# Shaping a nanobody against the HPr phosphorylation site

How does a binder grip a patch where greasy side chains lie among exposed backbone groups and scattered charges? Covering the nonpolar atoms is favorable, but each polar group stripped of water needs a new partner. This is the problem posed by the PTS HPr component phosphorylation site from Anaerobium acetethylicum.

Target sequence: MHKIPVFLSDKEAVSKFVDIIKKFEYHCDLCCGNYAVDAKSLVGVAPLRGAPNLELIIHSEKPDKLIQSIEQYCC

Starting nanobody: EVQLVESGGGLVQPGGSLRLSCAASGRTSSILVTGWFRQAPGKGRELVASIISAGGRTYYPDSVEGRFTISRDNAKRMVYLQMNSLRAEDTAVYYCAAMLTFERGSPEKYWGQGTQVTVSS

Here is the predicted structure of the unmutated complex.
């Protein structure tokens, strides 16, 4: 399990982020404090645009390709 | 389990307004996020609004921001989409969708049947 701090600054970032995560078979959560949403859910991720202290939780032993793909959103 | 039922669609002229309603029943206290999607003929579903149950954060894509407003009435277990300044390109079937707390592996599990909105002269 890997935790990566991220920030989604605009509406394009939200859409692209979700599309990238969907390409991976393993489960990912996007967490904001005590809230966790499925990172593959556009309806769940979209209202977190601009939210501080987001963490992507990657449930994989080999997250490197995903992390590389979302590098522009990493804090 | 949650069931969602949309209503309020219809035929309206350009520049007109409609208010869509999404009635939720079942285990509605578990709803984390509710959103509205639309699907025009031959196109995929497009998110047009969403709202987090706690705190009320909202999202709109640029195509509808300033014209559409999502809101909740917790007492009535309703989510609304107020659509103003409607255009022909807003013509679509509109779907209400929900994501529940603590569900894994299945984004947007709960959908309504859809309600048709037609914007035509």

Residues are numbered sequentially along each chain, not by an antibody scheme. Every structure and outcome here is a computed prediction, not a measurement.

The target offers a helical stretch from Leu42 to Leu48 beside a strand from Tyr35 to Asp38. At the start, the binder's CDR loops cover both, while its framework residues Asp62 and Glu65 form salt bridges with target Lys11. Each candidate is compared with the parent sequence, the best design so far.

## T58S/R104G/S106R

What happens if CDR2 loses a methyl group and CDR3 moves an arginine two places along?

Result: T58S/R104G/S106R is expected to hurt. In the parent, binder Arg104 rests against target His27, while Thr58 and Ser106 only graze the target. The candidate has no reliable binding pose, so the cause stays open.

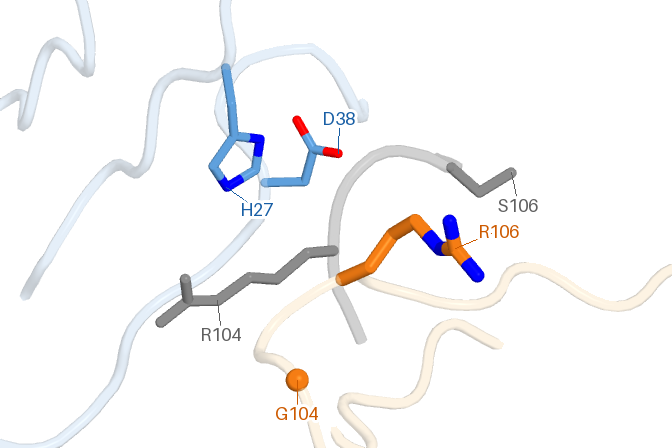
R104G/S106R overlaid on the parent pose, with old side chains gray, new ones orange, and target His27 and Asp38 blue. Each close-up shows one of several predicted models, with close polar atoms joined by dashes; some don't hold up in repeat predictions, and the text doesn't count them.

## Y59H

Can a smaller, more polar ring replace this CDR2 tyrosine?

Result: Y59H is expected to hurt badly. Binder Tyr59 lies against target Lys11 and Ala46, and with histidine no convincing complex emerges. The broader ring probably provides nonpolar coverage that histidine cannot.

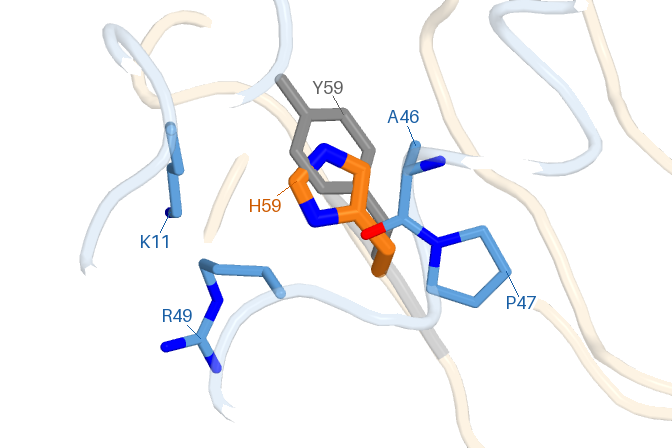
Y59H overlaid on the parent pose, near target Lys11 and Ala46.

## L32I/S50L/Y59M/M99F

How does a new set of hydrophobic side chains across the loops fare?

Result: This candidate is expected to hurt severely, and its placement is uncertain. It alters binder Leu32 and Met99, which both cover target Val37, and enlarges Ser50 beside the target helix. Losing Tyr59 is a plausible cause, though it is not isolated here.

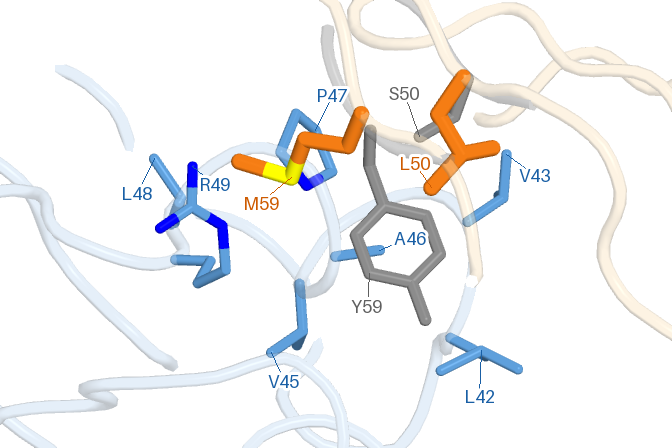
Y59M/S50L overlaid on the parent pose, near target Val43, Ala46 and Pro47.

## T58S

What does removing this CDR2 methyl group do on its own?

Result: T58S is expected to be neutral and is not kept. Either side chain just brushes target Pro47, and binder Met99 loses contact with target Asp38 at no evident cost. The first candidate's trouble therefore probably lies in its CDR3 substitutions.

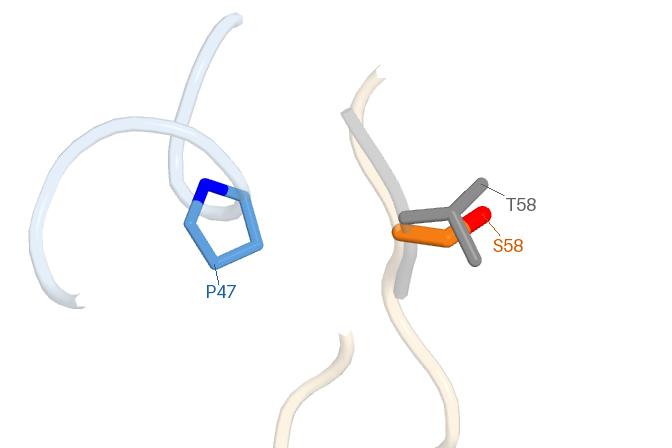
T58S beside target Pro47.

## V33F/G35K/S50R/E108R

What if the loops gain an aromatic ring and several positive charges?

Result: The combination is expected to hurt greatly, leaving no dependable pose. Binder Val33, Gly35 and Ser50 all sit by target Val43, where larger side chains may not fit. The candidate also gives up Glu108, which hydrogen-bonds to target Ser41 and the backbone of Leu42 and Val43.

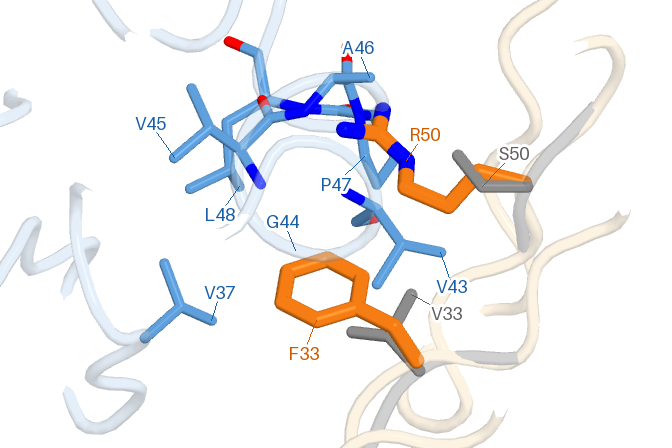
V33F/S50R overlaid on the parent pose, near target Val43, Gly44 and Pro47.

## S50T/Y59M/G105E

How do threonine and methionine in CDR2 combine with an acid in CDR3?

Result: They are expected to hurt badly, and the binding geometry is unresolved. Tyr59's ring is again removed from beside target Lys11 and Ala46. Binder Gly105 lies near target Asp38, so a glutamate there might add charge repulsion.

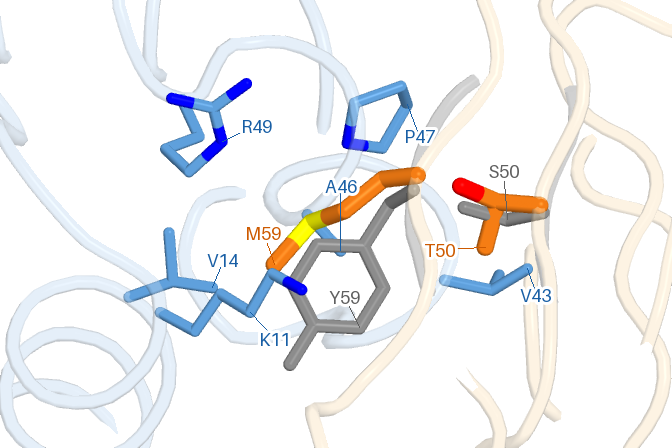
Y59M/S50T overlaid on the parent pose, near target Lys11, Val43 and Ala46.

## I52F/R57Y/E108H

What follows from putting rings at these CDR2 and CDR3 positions?

Result: I52F/R57Y/E108H is expected to hurt severely. In the parent, binder Ile52 covers target Pro47 and Leu48, while Arg57 lies along target Pro47 and Ala51 and hydrogen-bonds to the Arg49 backbone. Binder Glu108 is replaced too, and without a trustworthy pose the blame cannot be divided.

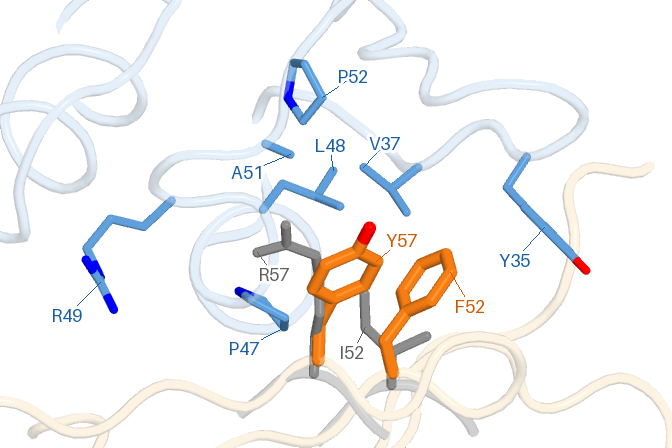
R57Y/I52F near target Pro47, Leu48, Arg49 and Ala51.

## R57D/G105Q/S106I

What if a CDR2 charge is reversed while two CDR3 residues grow?

Result: This is expected to hurt greatly, with no settled complex predicted. Binder Gly105 and Ser106 only skim target Asp38. Losing Arg57 may matter more, since aspartate has neither its reach nor its ability to donate a hydrogen bond to the target backbone.

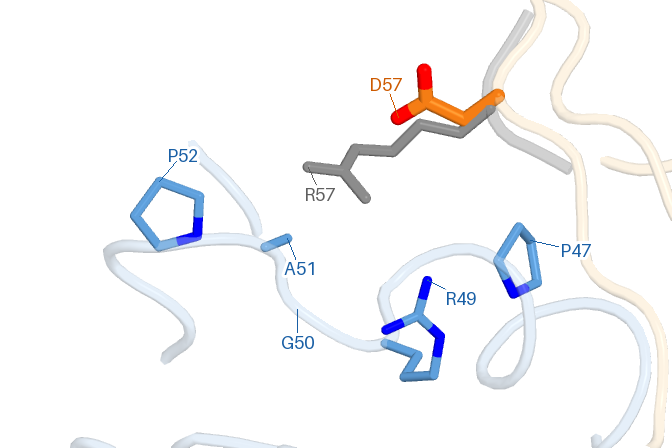
R57D overlaid on the parent pose, near target Pro47, Arg49 and Ala51.

## A54P

How does CDR2 respond to a proline?

Result: A54P is expected to help, and it enters the parent sequence. Binder Pro54 meets target Tyr35, as alanine does. Elsewhere, binder Ser50 gains a hydrogen bond to the target Val43 backbone, Met99 trades target Asp38 for Gly44, and Glu108 loses its packing against target Ser41 and its bond to the Leu42 backbone. Proline restricts backbone motion, so it may steady a useful loop shape.

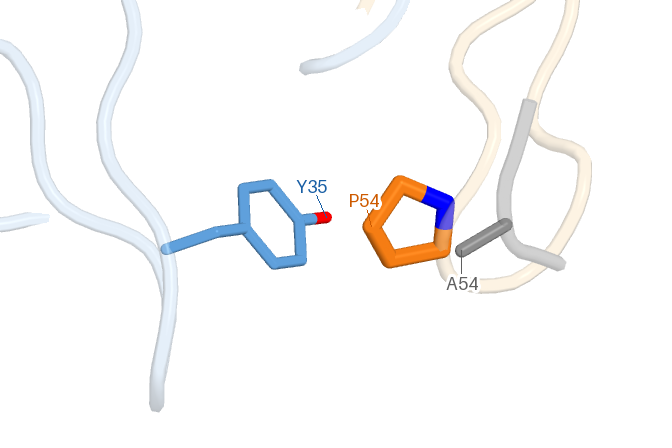
A54P beside target Tyr35.

## I52Y/T58F/E108S

What do new aromatics in CDR2 and a shorter side chain in CDR3 bring?

Result: Together they are expected to hurt. Binder Tyr52 keeps target Pro47 but exchanges Tyr35 for Leu48, and Phe58 remains marginal. Binder Ser108 has no lasting contact, giving up glutamate's hydrogen bonds to target Ser41 and the Val43 backbone, a likely contributor.

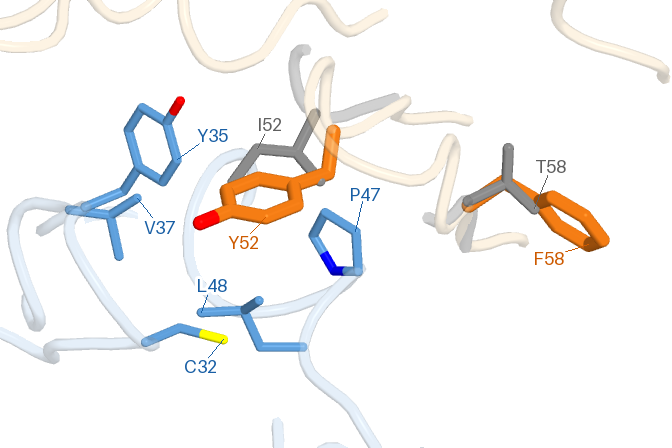
I52Y/T58F near target Tyr35, Pro47 and Leu48.

## T58S

Does this substitution behave differently with Pro54 in the same loop?

Result: Again, no real change is expected, and Thr58 stays. Binder Ser58 scarcely reaches target Pro47, just like threonine, and a contact gained between binder Pro107 and target Ser41 brings no clear benefit.

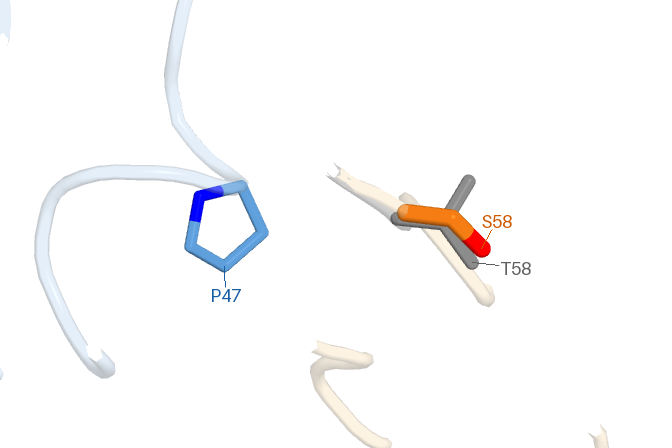
T58S next to target Pro47.

## V33S/F102Y/G105S

What comes of adding hydroxyl groups in CDR1 and CDR3?

Result: V33S/F102Y/G105S is expected to help greatly, and all three are carried forward. Where binder Val33 simply presses against target Val43 and Gly44, Ser33 touches Val43 and hydrogen-bonds to its backbone. The backbone of binder Ser105 bonds to target Asp38, while position 102 still has no stable contact.

Nearby, binder Ser50 gives up its bond to target Val43 and settles against Pro47, and binder Tyr59 gains target Val14 and a bond to the Lys11 backbone. Better pairing of polar groups may explain the gain, but no single substitution can claim it.

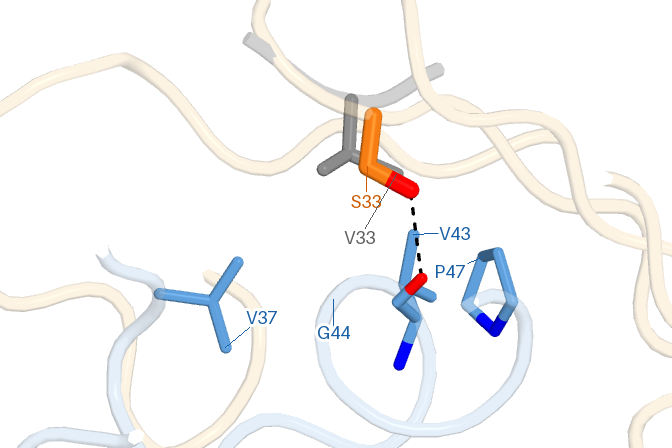
V33S near target Val43 and Gly44.

## S29F/S33V/M99L

What if valine returns to CDR1, alongside a phenylalanine there and a leucine in CDR3?

Result: This candidate is expected to hurt badly. Binder Val33 cannot make serine's hydrogen bond to target Val43, and the recent gains at binder Ser50 and Tyr59 disappear. Binder Leu99 keeps target Val37 but loses Ser41 and Gly44, while Phe29 stays off the interface. The reversal suggests, without proving, that Ser33 matters.

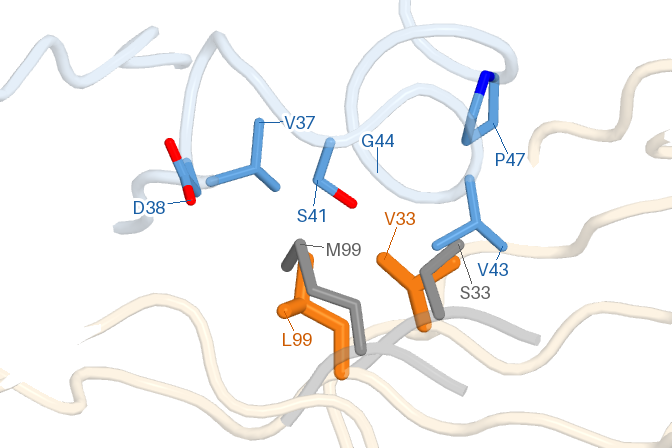
M99L/S33V near target Val37, Ser41, Val43 and Gly44.

## I52F/M99L/T101P/K109Q

How does a CDR2 phenylalanine fare with a reworked CDR3?

Result: The set is expected to help and becomes the parent sequence. Binder Phe52 adds target Leu48 to the Tyr35 and Pro47 that isoleucine covers. Binder Gln109 hydrogen-bonds to target Ser41, whereas lysine has no regular partner. Leu99 holds target Val37 and Ser41, and Pro101 makes no persistent contact, though its neighbor Tyr102 now meets target His27.

I52F and M99L both appear in earlier losing candidates, a reminder that a group's outcome is not a verdict on each member.

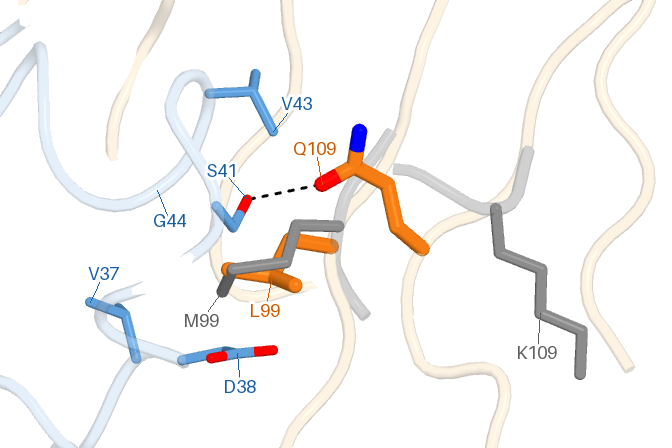
M99L/K109Q near target Val37 and Ser41.

## S33G/L99V/Y102V

What happens when side chains in CDR1 and CDR3 shrink?

Result: S33G/L99V/Y102V is expected to hurt severely. Binder Gly33 loses the hydrogen bond to target Val43, and Val99 falls short of target Val37. Binder Val102 leaves target His27 for Asp29 and the strand from Ala36 to Asp38, even pairing backbones with Ala36. These additions apparently cannot offset the losses.

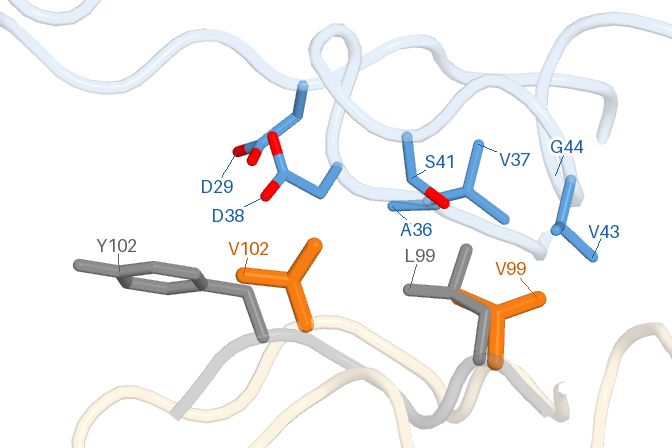
Y102V/L99V near target Asp29, Ala36, Val37 and Ser41.

## S50V/R57I/Y102L

Can branched hydrocarbons stand in for these polar CDR2 and CDR3 residues?

Result: The exchange is expected to hurt greatly, and no credible pose remains. It alters binder Ser50 against target Pro47 and Tyr102 against target His27. Isoleucine also cannot reproduce Arg57's hydrogen bond to the target Arg49 backbone, a possible cause shared with earlier candidates.

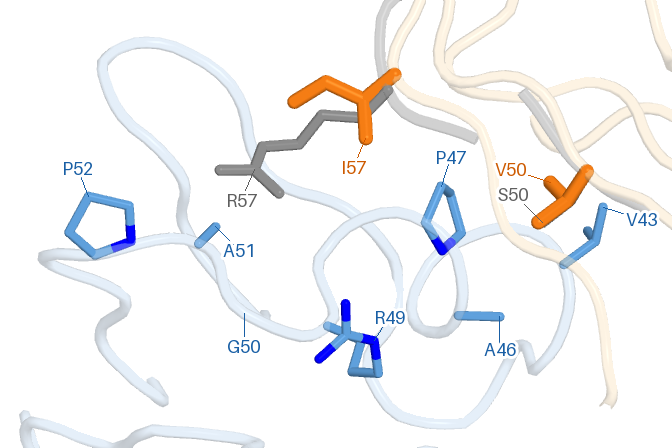
R57I/S50V overlaid on the parent pose, near target Pro47, Arg49 and Ala51.

## L99K

What does a positive charge do at this CDR3 position?

Result: L99K alone is expected to hurt badly, leaving the binder's placement in doubt. Binder Leu99 nestles against target Val37 and Ser41. Although target Asp38 is nearby, burying lysine's charge probably costs more than any pairing could return.

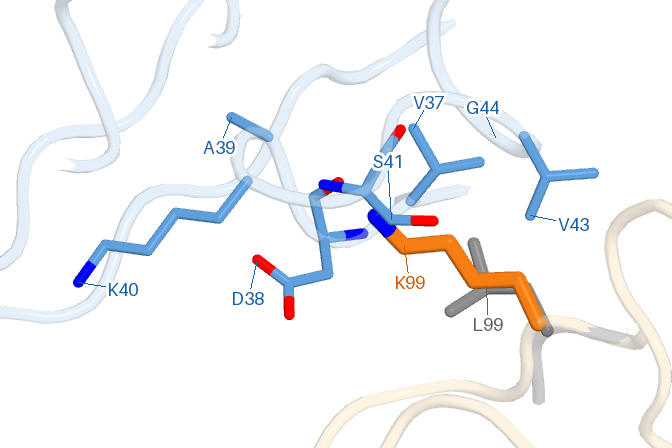
L99K overlaid on the parent pose, near target Val37, Asp38 and Ser41.

## S33Y

Can tyrosine's hydroxyl take the place of serine's in CDR1?

Result: S33Y is expected to hurt severely, and the prediction finds no secure arrangement. Binder Ser33 bonds to the target Val43 backbone at short range. A ring would carry the hydroxyl much farther out and probably crowd the helix.

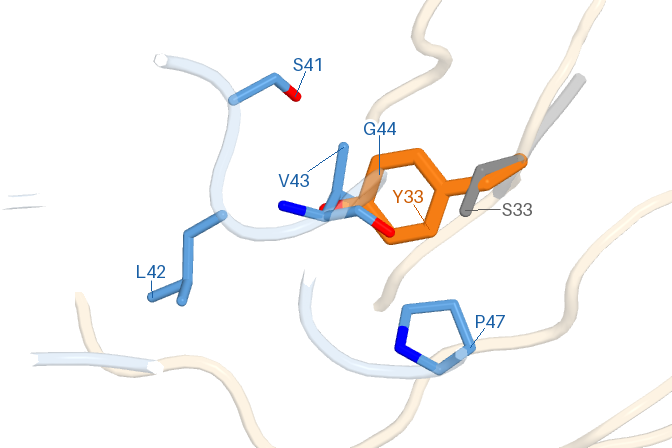
S33Y overlaid on the parent pose, near target Val43 and Gly44.

## What this target wants from a binder

The best design carries V33S/I52F/A54P/M99L/T101P/F102Y/G105S/K109Q. Together these substitutions are expected to help greatly relative to the start, and the interface is predicted with confidence.

Final sequence: EVQLVESGGGLVQPGGSLRLSCAASGRTSSILSTGWFRQAPGKGRELVASIFSPGGRTYYPDSVEGRFTISRDNAKRMVYLQMNSLRAEDTAVYYCAALLPYERSSPEQYWGQGTQVTVSS

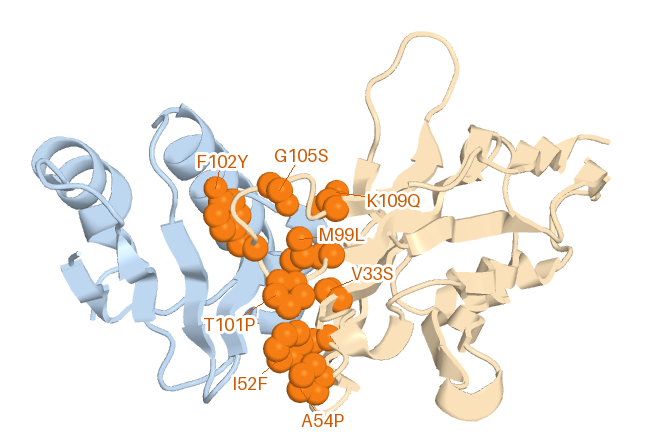
The final complex, with the target pale blue, the binder pale orange, and side chains that differ from the start as orange spheres.

The predictions favor nonpolar cover for the target's helix and strand: binder Phe52 across target Tyr35, Pro47 and Leu48, Pro54 against target Tyr35, and leucine or methionine at binder position 99 against target Val37. Framework Phe37 and Leu47 cover target Val43 and Leu42, respectively.

They also favor well-placed polar partners: a small Ser33 for the target Val43 backbone, Gln109 for target Ser41, and a long Arg57 for the target Arg49 backbone, although the last two are never varied alone. Around target Lys11, they favor the binder's Tyr59 ring with acidic Asp62 and Glu65. Binder Glu108 is less clear: candidates replacing it fare worse, always with other substitutions, yet it ends up near the like charge of target Asp38.

Binder position 58 accepts serine or threonine. What the predictions disfavor is bulk at position 33, a positive charge at 99, and the loss of Tyr59 or, less certainly, Arg57.